Designing a minibinder against GldH

A loop proline, with a tyrosine and a phenylalanine close by, marks our site on the bacterial gliding motility lipoprotein GldH. The binder is a helical protein of 92 residues. All complexes here are modelled, and every binding outcome is a prediction drawn from them, not a measurement.

Target sequence: MLKSFIQLIILSLFTSSCEDPKLFMEYRNFADRWSVNDKAVFNINSISKQEVNLFIYVRNDYRYPFSNLFLIASLKEGNNLVARDTLEYAMSDEKGAWLGSGFLELKESKLLWKESFLVKGEKPITAEIEHAVRFNGNENGIDALEGIVGVGLAIEAIRNQNE

Starting binder: NSESKEITEEDYEEVEQILQRILKRYERGEDPELILRIAYQFLKNLVAIYGPDNGKLEEVKEYFVEAVKKGEMTPEIMREIIDMVLEVLRNQ

Predicted starting complex, target first:
Amino acid sequence: MLKSFIQLIILSLFTSSCEDPKLFMEYRNFADRWSVNDKAVFNINSISKQEVNLFIYVRNDYRYPFSNLFLIASLKEGNNLVARDTLEYAMSDEKGAWLGSGFLELKESKLLWKESFLVKGEKPITAEIEHAVRFNGNENGIDALEGIVGVGLAIEAIRNQNE
Amino acid sequence: NSESKEITEEDYEEVEQILQRILKRYERGEDPELILRIAYQFLKNLVAIYGPDNGKLEEVKEYFVEAVKKGEMTPEIMREIIDMVLEVLRNQ
Repeated sequence: MLKSFIQLIILSLFTSSCEDPKLFMEYRNFADRWSVNDKAVFNINSISKQEVNLFIYVRNDYRYPFSNLFLIASLKEGNNLVARDTLEYAMSDEKGAWLGSGFLELKESKLLWKESFLVKGEKPITAEIEHAVRFNGNENGIDALEGIVGVGLAIEAIRNQNE
Repeated sequence: NSESKEITEEDYEEVEQILQRILKRYERGEDPELILRIAYQFLKNLVAIYGPDNGKLEEVKEYFVEAVKKGEMTPEIMREIIDMVLEVLRNQ
């Protein structure tokens, strides 16, 4: 009985270890609001040369009043800017339901940023993420955005690249 | 493609707490236009989760919209709307 139970646990652990590896995963949390001048900065120092997928995680709460989220995301290798992208992500569907996973008070979305990006492995990588949300009822954009409680960066190895 | 979900006691309490936070900010006069957008987006989310097969939440949402359109929204009306939402959810 104990021997069979240990075998089941080992099998469960083995299947879990076959999931896609994360090379980098960090979150930046915002206290109450996300200032338009507050870039979330991620420093990545130890990825060898390989192709990877980049994902942005977004956590929102009930205070987020818009159906979309606009971000500007940049990537540097050393001091060399290699990408600066303006991104638009849907946060709710046509019926108003939030698309992220979780309970009513907090939702998390995993959003594709870049697919098959080549890390050269020669210099540190810096990613910066800032919001670019505008409220069209006012002349200016939103200086301090409510409802986005954190953003994260995930970098994943491409496991099935040799298919 | 909406999923029909029964509301748990835990989710009911969460909805109540969120609605009370929205009401408190509206009562204090904090950026009324933004607070009404927050309330509307949350109400749409509740309808999408709990209301597709129940017209009562949709009716409450329409009452909210009409009050805003007519410029008649007050803290007292928002409290009434919150009570209506909670009553509908309690009876599911």

The proline is target P65. Binder helix 2 lays R37, I38 and Q41 against it and continues toward target W98, while helix 1 runs past target Y62, L104 and E105. Each round mutates the template, meaning the best binder so far, and is compared with it.

1. Once I38K and Q41L are made, the binder is predicted to grip the target far more loosely than the template does. Binder I38 normally rests on target Y62, R63 and P65, while Q41 touches P65 and hydrogen-bonds to the backbone of target G96. The variant cannot be placed reliably. Burying a charged lysine may be costly, but either mutation could be responsible.

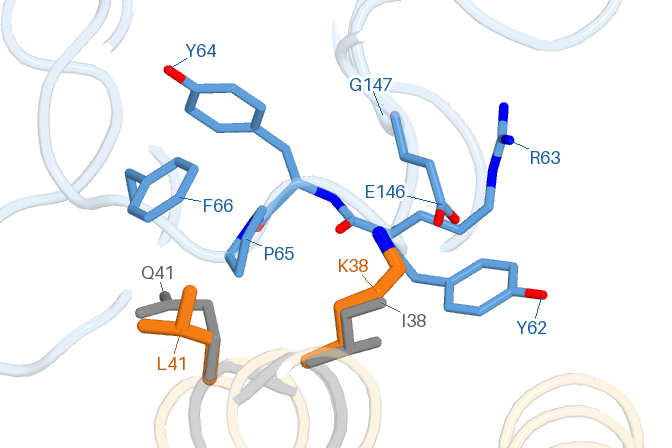
Q41L and I38K, laid onto the earlier pose near target Y62, R63 and P65, with old side chains gray, new ones orange and target residues blue. Here and below, any dashes link polar atoms that lie close in one sampled model; some don't hold up in repeat predictions, and the text doesn't count them.

2. Predicted affinity after E14Y and Q41V stands below the template's. In helix 1, E14 lies against target L104 and E105 and hydrogen-bonds to the E105 backbone, despite their like charges. The new pose is uncertain, but valine's side chain cannot reproduce glutamine's bond to target G96, and tyrosine may disturb the one to E105.

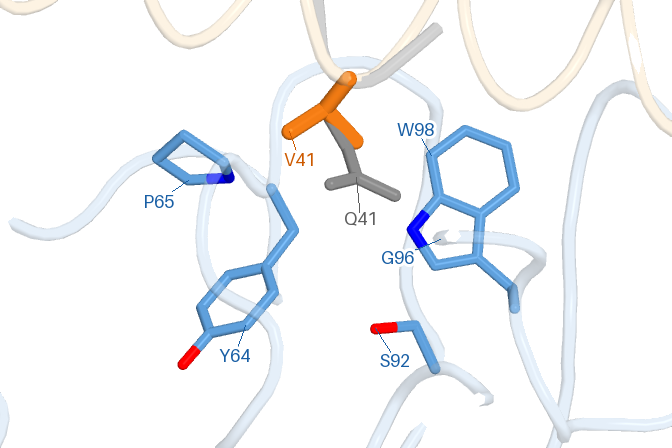
Q41V beside target P65, G96 and W98.

3. Swapped into the template, D11E and Q41A greatly boost modelled binding. Position 11 gives up a faint touch on target F103 and L104. Alanine loses the hydrogen bond to target G96 but stays against P65. Elsewhere, binder I18 gains target L104, and binder F42 leaves target Y62. A small residue plausibly lets helix 2 sit better on the proline, although neither mutation is tested alone. Both enter the template.

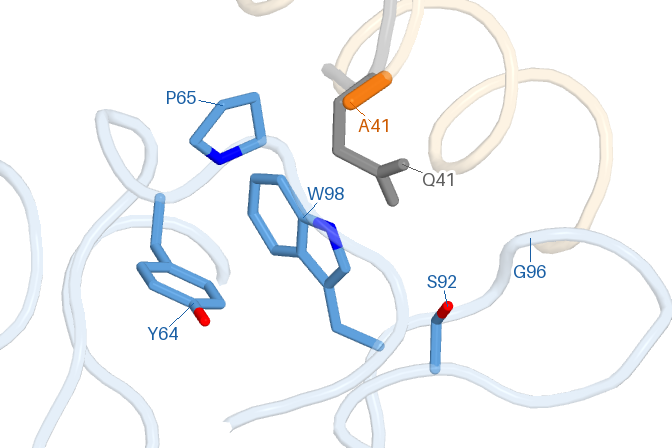
Q41A with target Y64, P65 and G96.

4. Versus the template, the I22P and F42Y variant is expected to be a much weaker binder. I22 rests on target Y62, which proline only grazes. The new tyrosine keeps target W98 and adds Y62. Binder E10 and E11 reach target F103 and L104, while binder I18 loses L104. Proline lacks the backbone NH that a helix needs, so distortion of helix 1 may outweigh the added contacts.

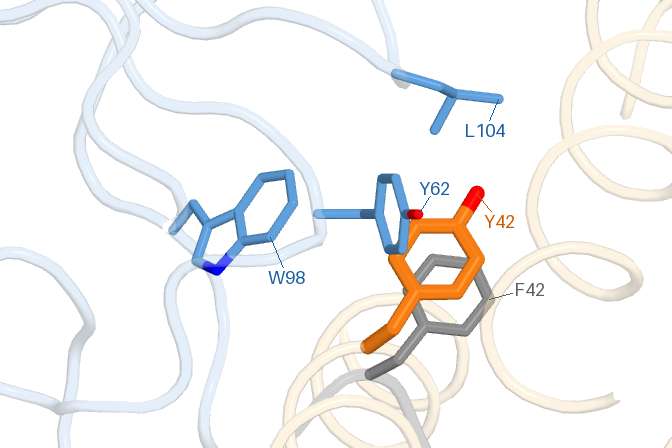
F42Y among target Y62, W98 and L104.

5. For I18L, L34K and A41L, the computed outcome is strongly negative for binding. In the template, I18 spans target Y62 and L104, L34 skims target P65 and E146, and A41 sits on the proline. No dependable pose emerges for the variant. Leucine at 41 also featured in round 1, which makes crowding there a reasonable suspicion.

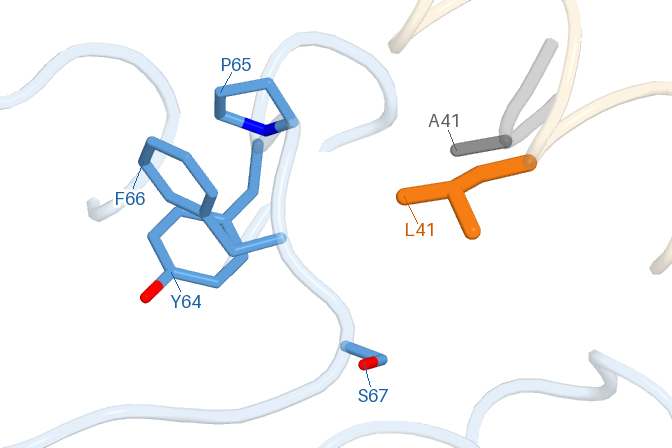
A41L next to target Y64, P65 and F66.

6. With L34I, R37H and A41K, the modelled grip is far looser than the template's. L34 is peripheral, but binder R37 stretches across target P65, F66 and F135. Histidine has less reach, and lysine brings bulk and charge to alanine's place on the proline. Either could hurt, though the complex is too uncertain to show how.

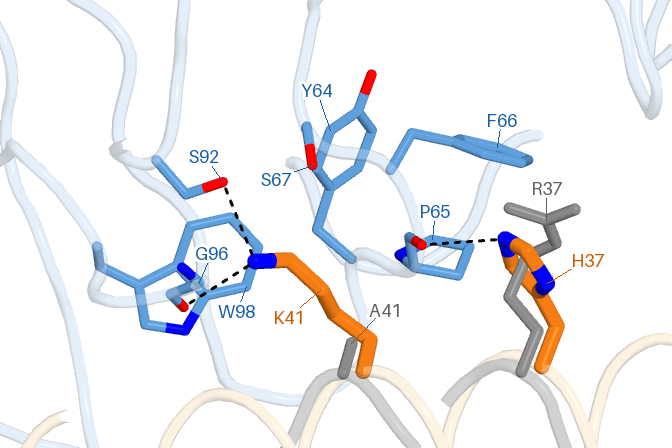
A41K and R37H near target P65, F66 and W98.

7. Computed affinity after R21E and I38Y falls far below the template's. Binder R21 leans on target Y62 and forms a salt bridge with target E105, which glutamate would tend to repel. Tyrosine may also be too large for isoleucine's seat among target Y62, R63 and P65. Without a trustworthy pose, both explanations remain inferences.

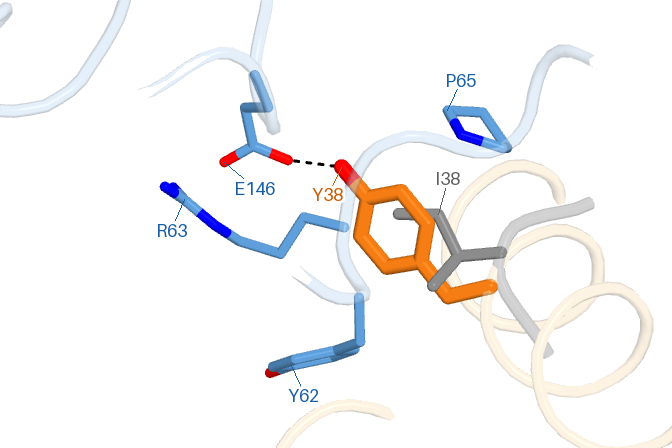
I38Y with target Y62, R63 and P65.

8. Introducing I49V and G55P improves predicted binding. I49, in helix 2, brushes target L104, whereas valine makes no lasting contact. Position 55, in helix 3, has none before or after, and binder E14 stops packing against target L104. The contacts do not explain the gain. Both mutations carry forward.

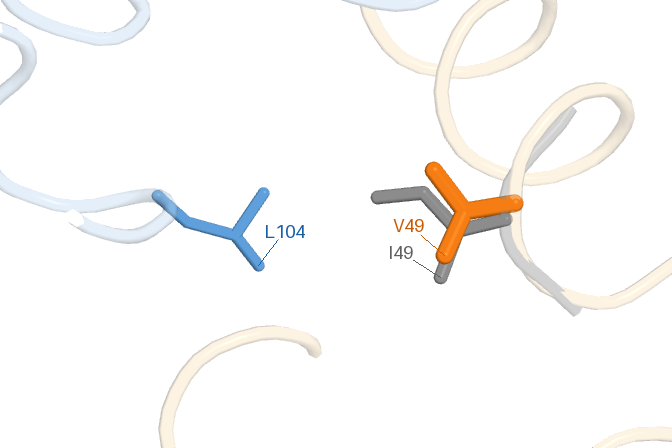
I49V and target L104.

9. The L34K and I77V variant is predicted to bind about as well as the template. L34, which in this template rests on target F135, becomes a lysine that pairs with target E146 but also approaches the positive target R33. Binder E30 nears E146 too, so attraction and repulsion may cancel. Position 77, in helix 4, stays out of the interface. The template is unchanged, and L34K now looks a less likely cause of the loss in round 5.

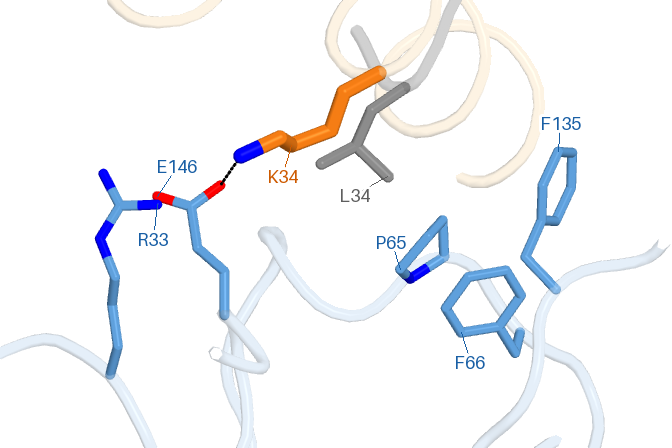
L34K near target R33, F135 and E146.

10. For R37N and F42V, the computed effect on binding is negative. Asparagine keeps target P65 and F135 but loses arginine's contact with F66. Valine retains target W98 and adds Y62, while binder R21 slips off that tyrosine. Shorter reach at 37 is a plausible cause, although removing the aromatic ring at 42 may contribute.

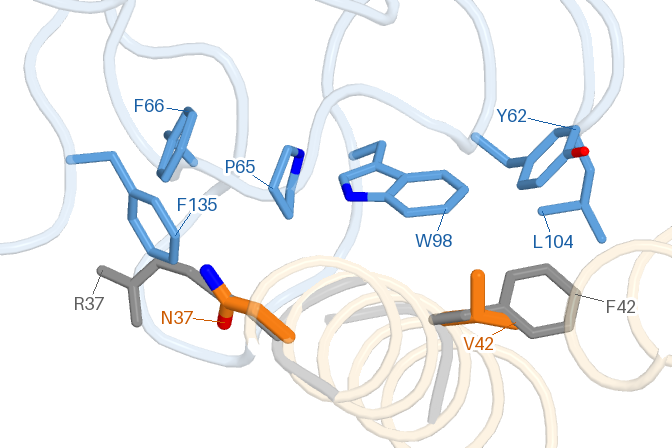
R37N and F42V with target P65, F66, W98 and F135.

11. Once I38G and A41F are made, the binder is expected to hold the target much more loosely. Glycine removes the side chain that meets target Y62, R63 and P65, and it tends to destabilize helices. Phenylalanine puts a large ring where a methyl group meets the proline. The model settles on no clear pose, perhaps because a hollow now adjoins a bulge.

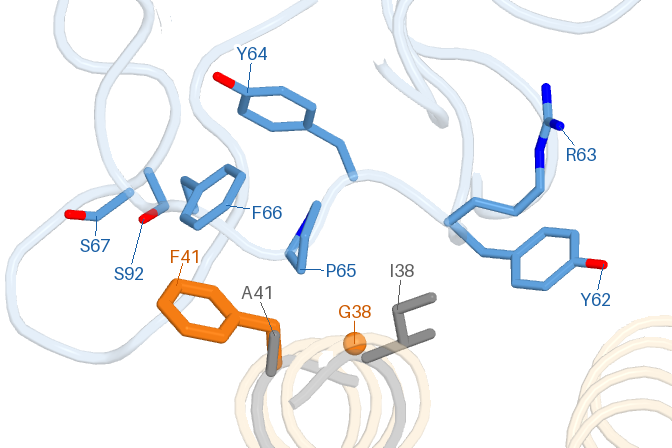
A41F and I38G beside target Y62, R63, P65 and F66.

12. Modelled affinity after S2A and R25K stands below the template's. Position 2, in a binder loop, makes no steady contact either way. R25 forms a salt bridge with target E146 despite lying near target R33, whereas lysine merely grazes target Y62. Binder V15 and Y50 gain contacts with target L104 and F103, respectively. The lost bridge is the likelier cause: keeping a charge does not guarantee keeping its geometry.

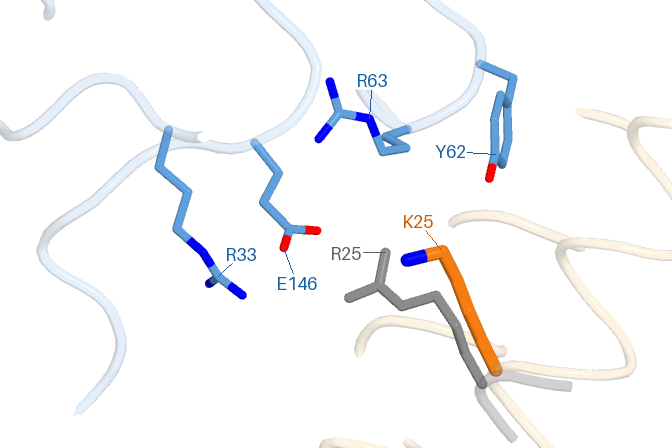
R25K among target R33, Y62 and E146.

13. Placed in the template, E11A and A41H severely impair predicted binding. Alanine drops the contact that E11 has by now made with target F103. Histidine keeps target P65 and adds F66. Binder F42 and K44 gain target Y62 and G96, while binder R21 loses Y62. These shifts suggest that the larger residue at 41 reseats the binder unfavorably, though E11A may share the blame.

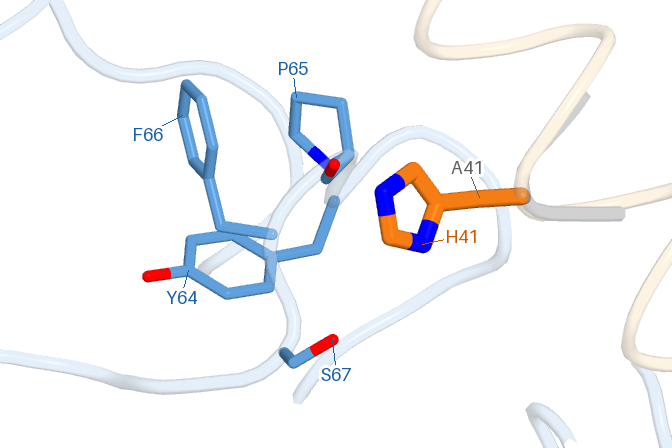
A41H against target Y64, P65 and F66.

14. Versus the template, the E11V, R21K and Y40L variant is predicted to be the stronger binder. Position 11 exchanges packing on target F103 for a light touch on L104. Lysine stays on target Y62 but lacks arginine's salt bridge to target E105, and position 40 makes no steady contact in either form. Nothing in these contacts accounts for the gain, but that bridge appears dispensable. All three mutations join the template.

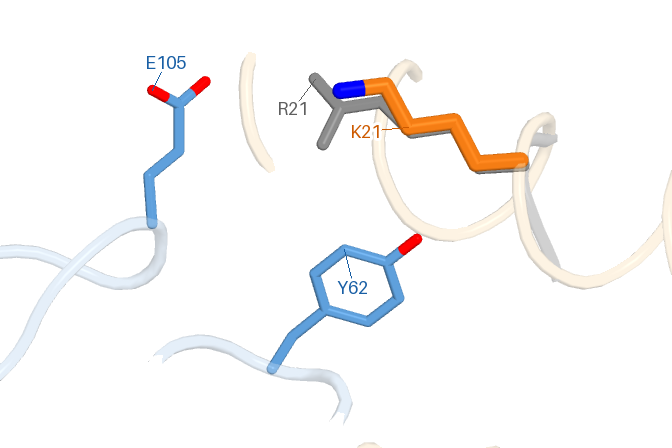
R21K with target Y62 and E105.

15. For V15M and A41I, the computed outcome is sharply negative. Binder V15 only skims target L104, while A41 rests on target P65. The variant has no reliable placement. Isoleucine branches close to the backbone and may crowd the proline, although an effect of methionine cannot be excluded.

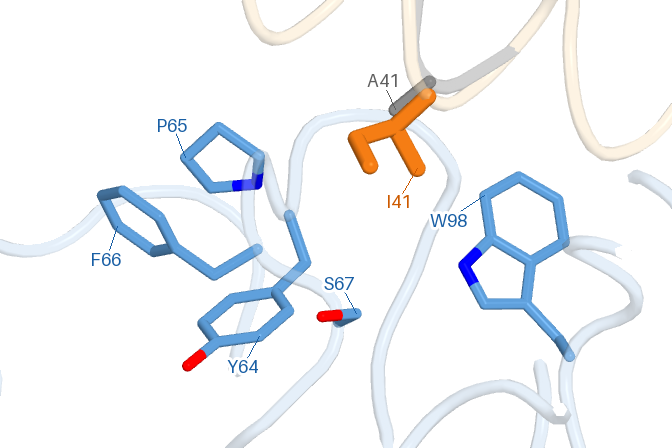
A41I near target P65, F66 and W98.

16. With R25K and R37A, the predicted grip is far looser than the template's. Lysine again loses the salt bridge to target E146. Alanine keeps target P65 but gives up F66 and F135, and new contacts from binder E33 and L34 to target N136 and F135 do not compensate. The drop exceeds that in round 12, suggesting an added cost from R37A, though the templates differ.

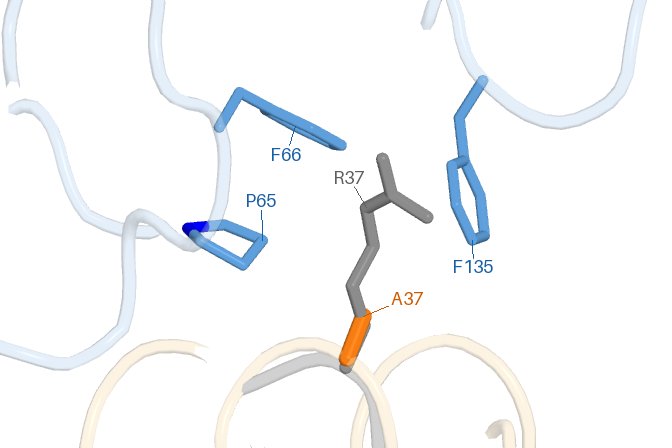
R37A beside target P65, F66 and F135.

17. Expected affinity after I18V, I38V and A41I lies far below the template's. The valines shorten side chains that both rest on target Y62, while isoleucine again enlarges the one facing target P65. Looser packing and crowding could both contribute, but the pose is too doubtful to separate them.

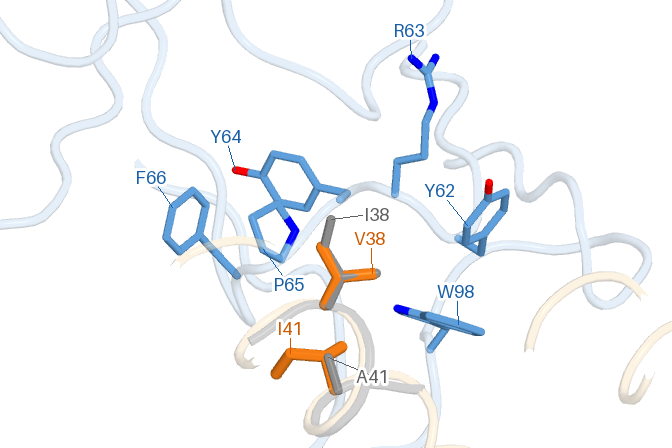
I38V and A41I with target Y62, R63, P65 and W98.

The best design is the template from round 14, which is predicted to bind far better than the starting binder and has a confidently modelled interface. Relative to the start, it carries D11V, R21K, Y40L, Q41A, I49V and G55P.

Final binder: NSESKEITEEVYEEVEQILQKILKRYERGEDPELILRIALAFLKNLVAVYGPDNPKLEEVKEYFVEAVKKGEMTPEIMREIIDMVLEVLRNQ

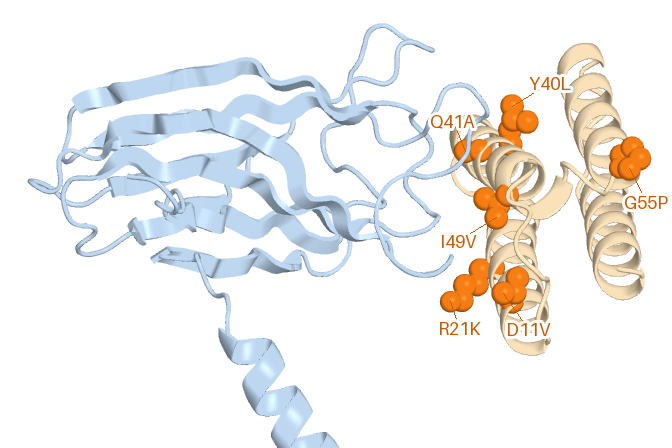
The whole final complex, with the target pale blue, the binder pale orange and side chains that differ from the start as orange spheres.

What does GldH want from a binder? The predictions favor a helix 2 fitted closely around target P65: a small alanine at binder position 41, a nonpolar isoleucine at 38, and a long arginine at 37 reaching target F66 and F135. Farther along, binder F42 and N45 rest on target W98, with N45 hydrogen-bonding to its backbone. On helix 1, the favored design covers target Y62 with the hydrocarbon portions of I18, K21 and I22, and keeps arginine at 25 for the salt bridge to target E146.

The predictions disfavor larger residues at binder position 41, shorter ones at 37, replacements for I38, lysine at 25 and proline at 22. Because every mutation arrives with at least one other, these preferences are inferences, best supported at position 41, where the same pattern recurs with many different partners.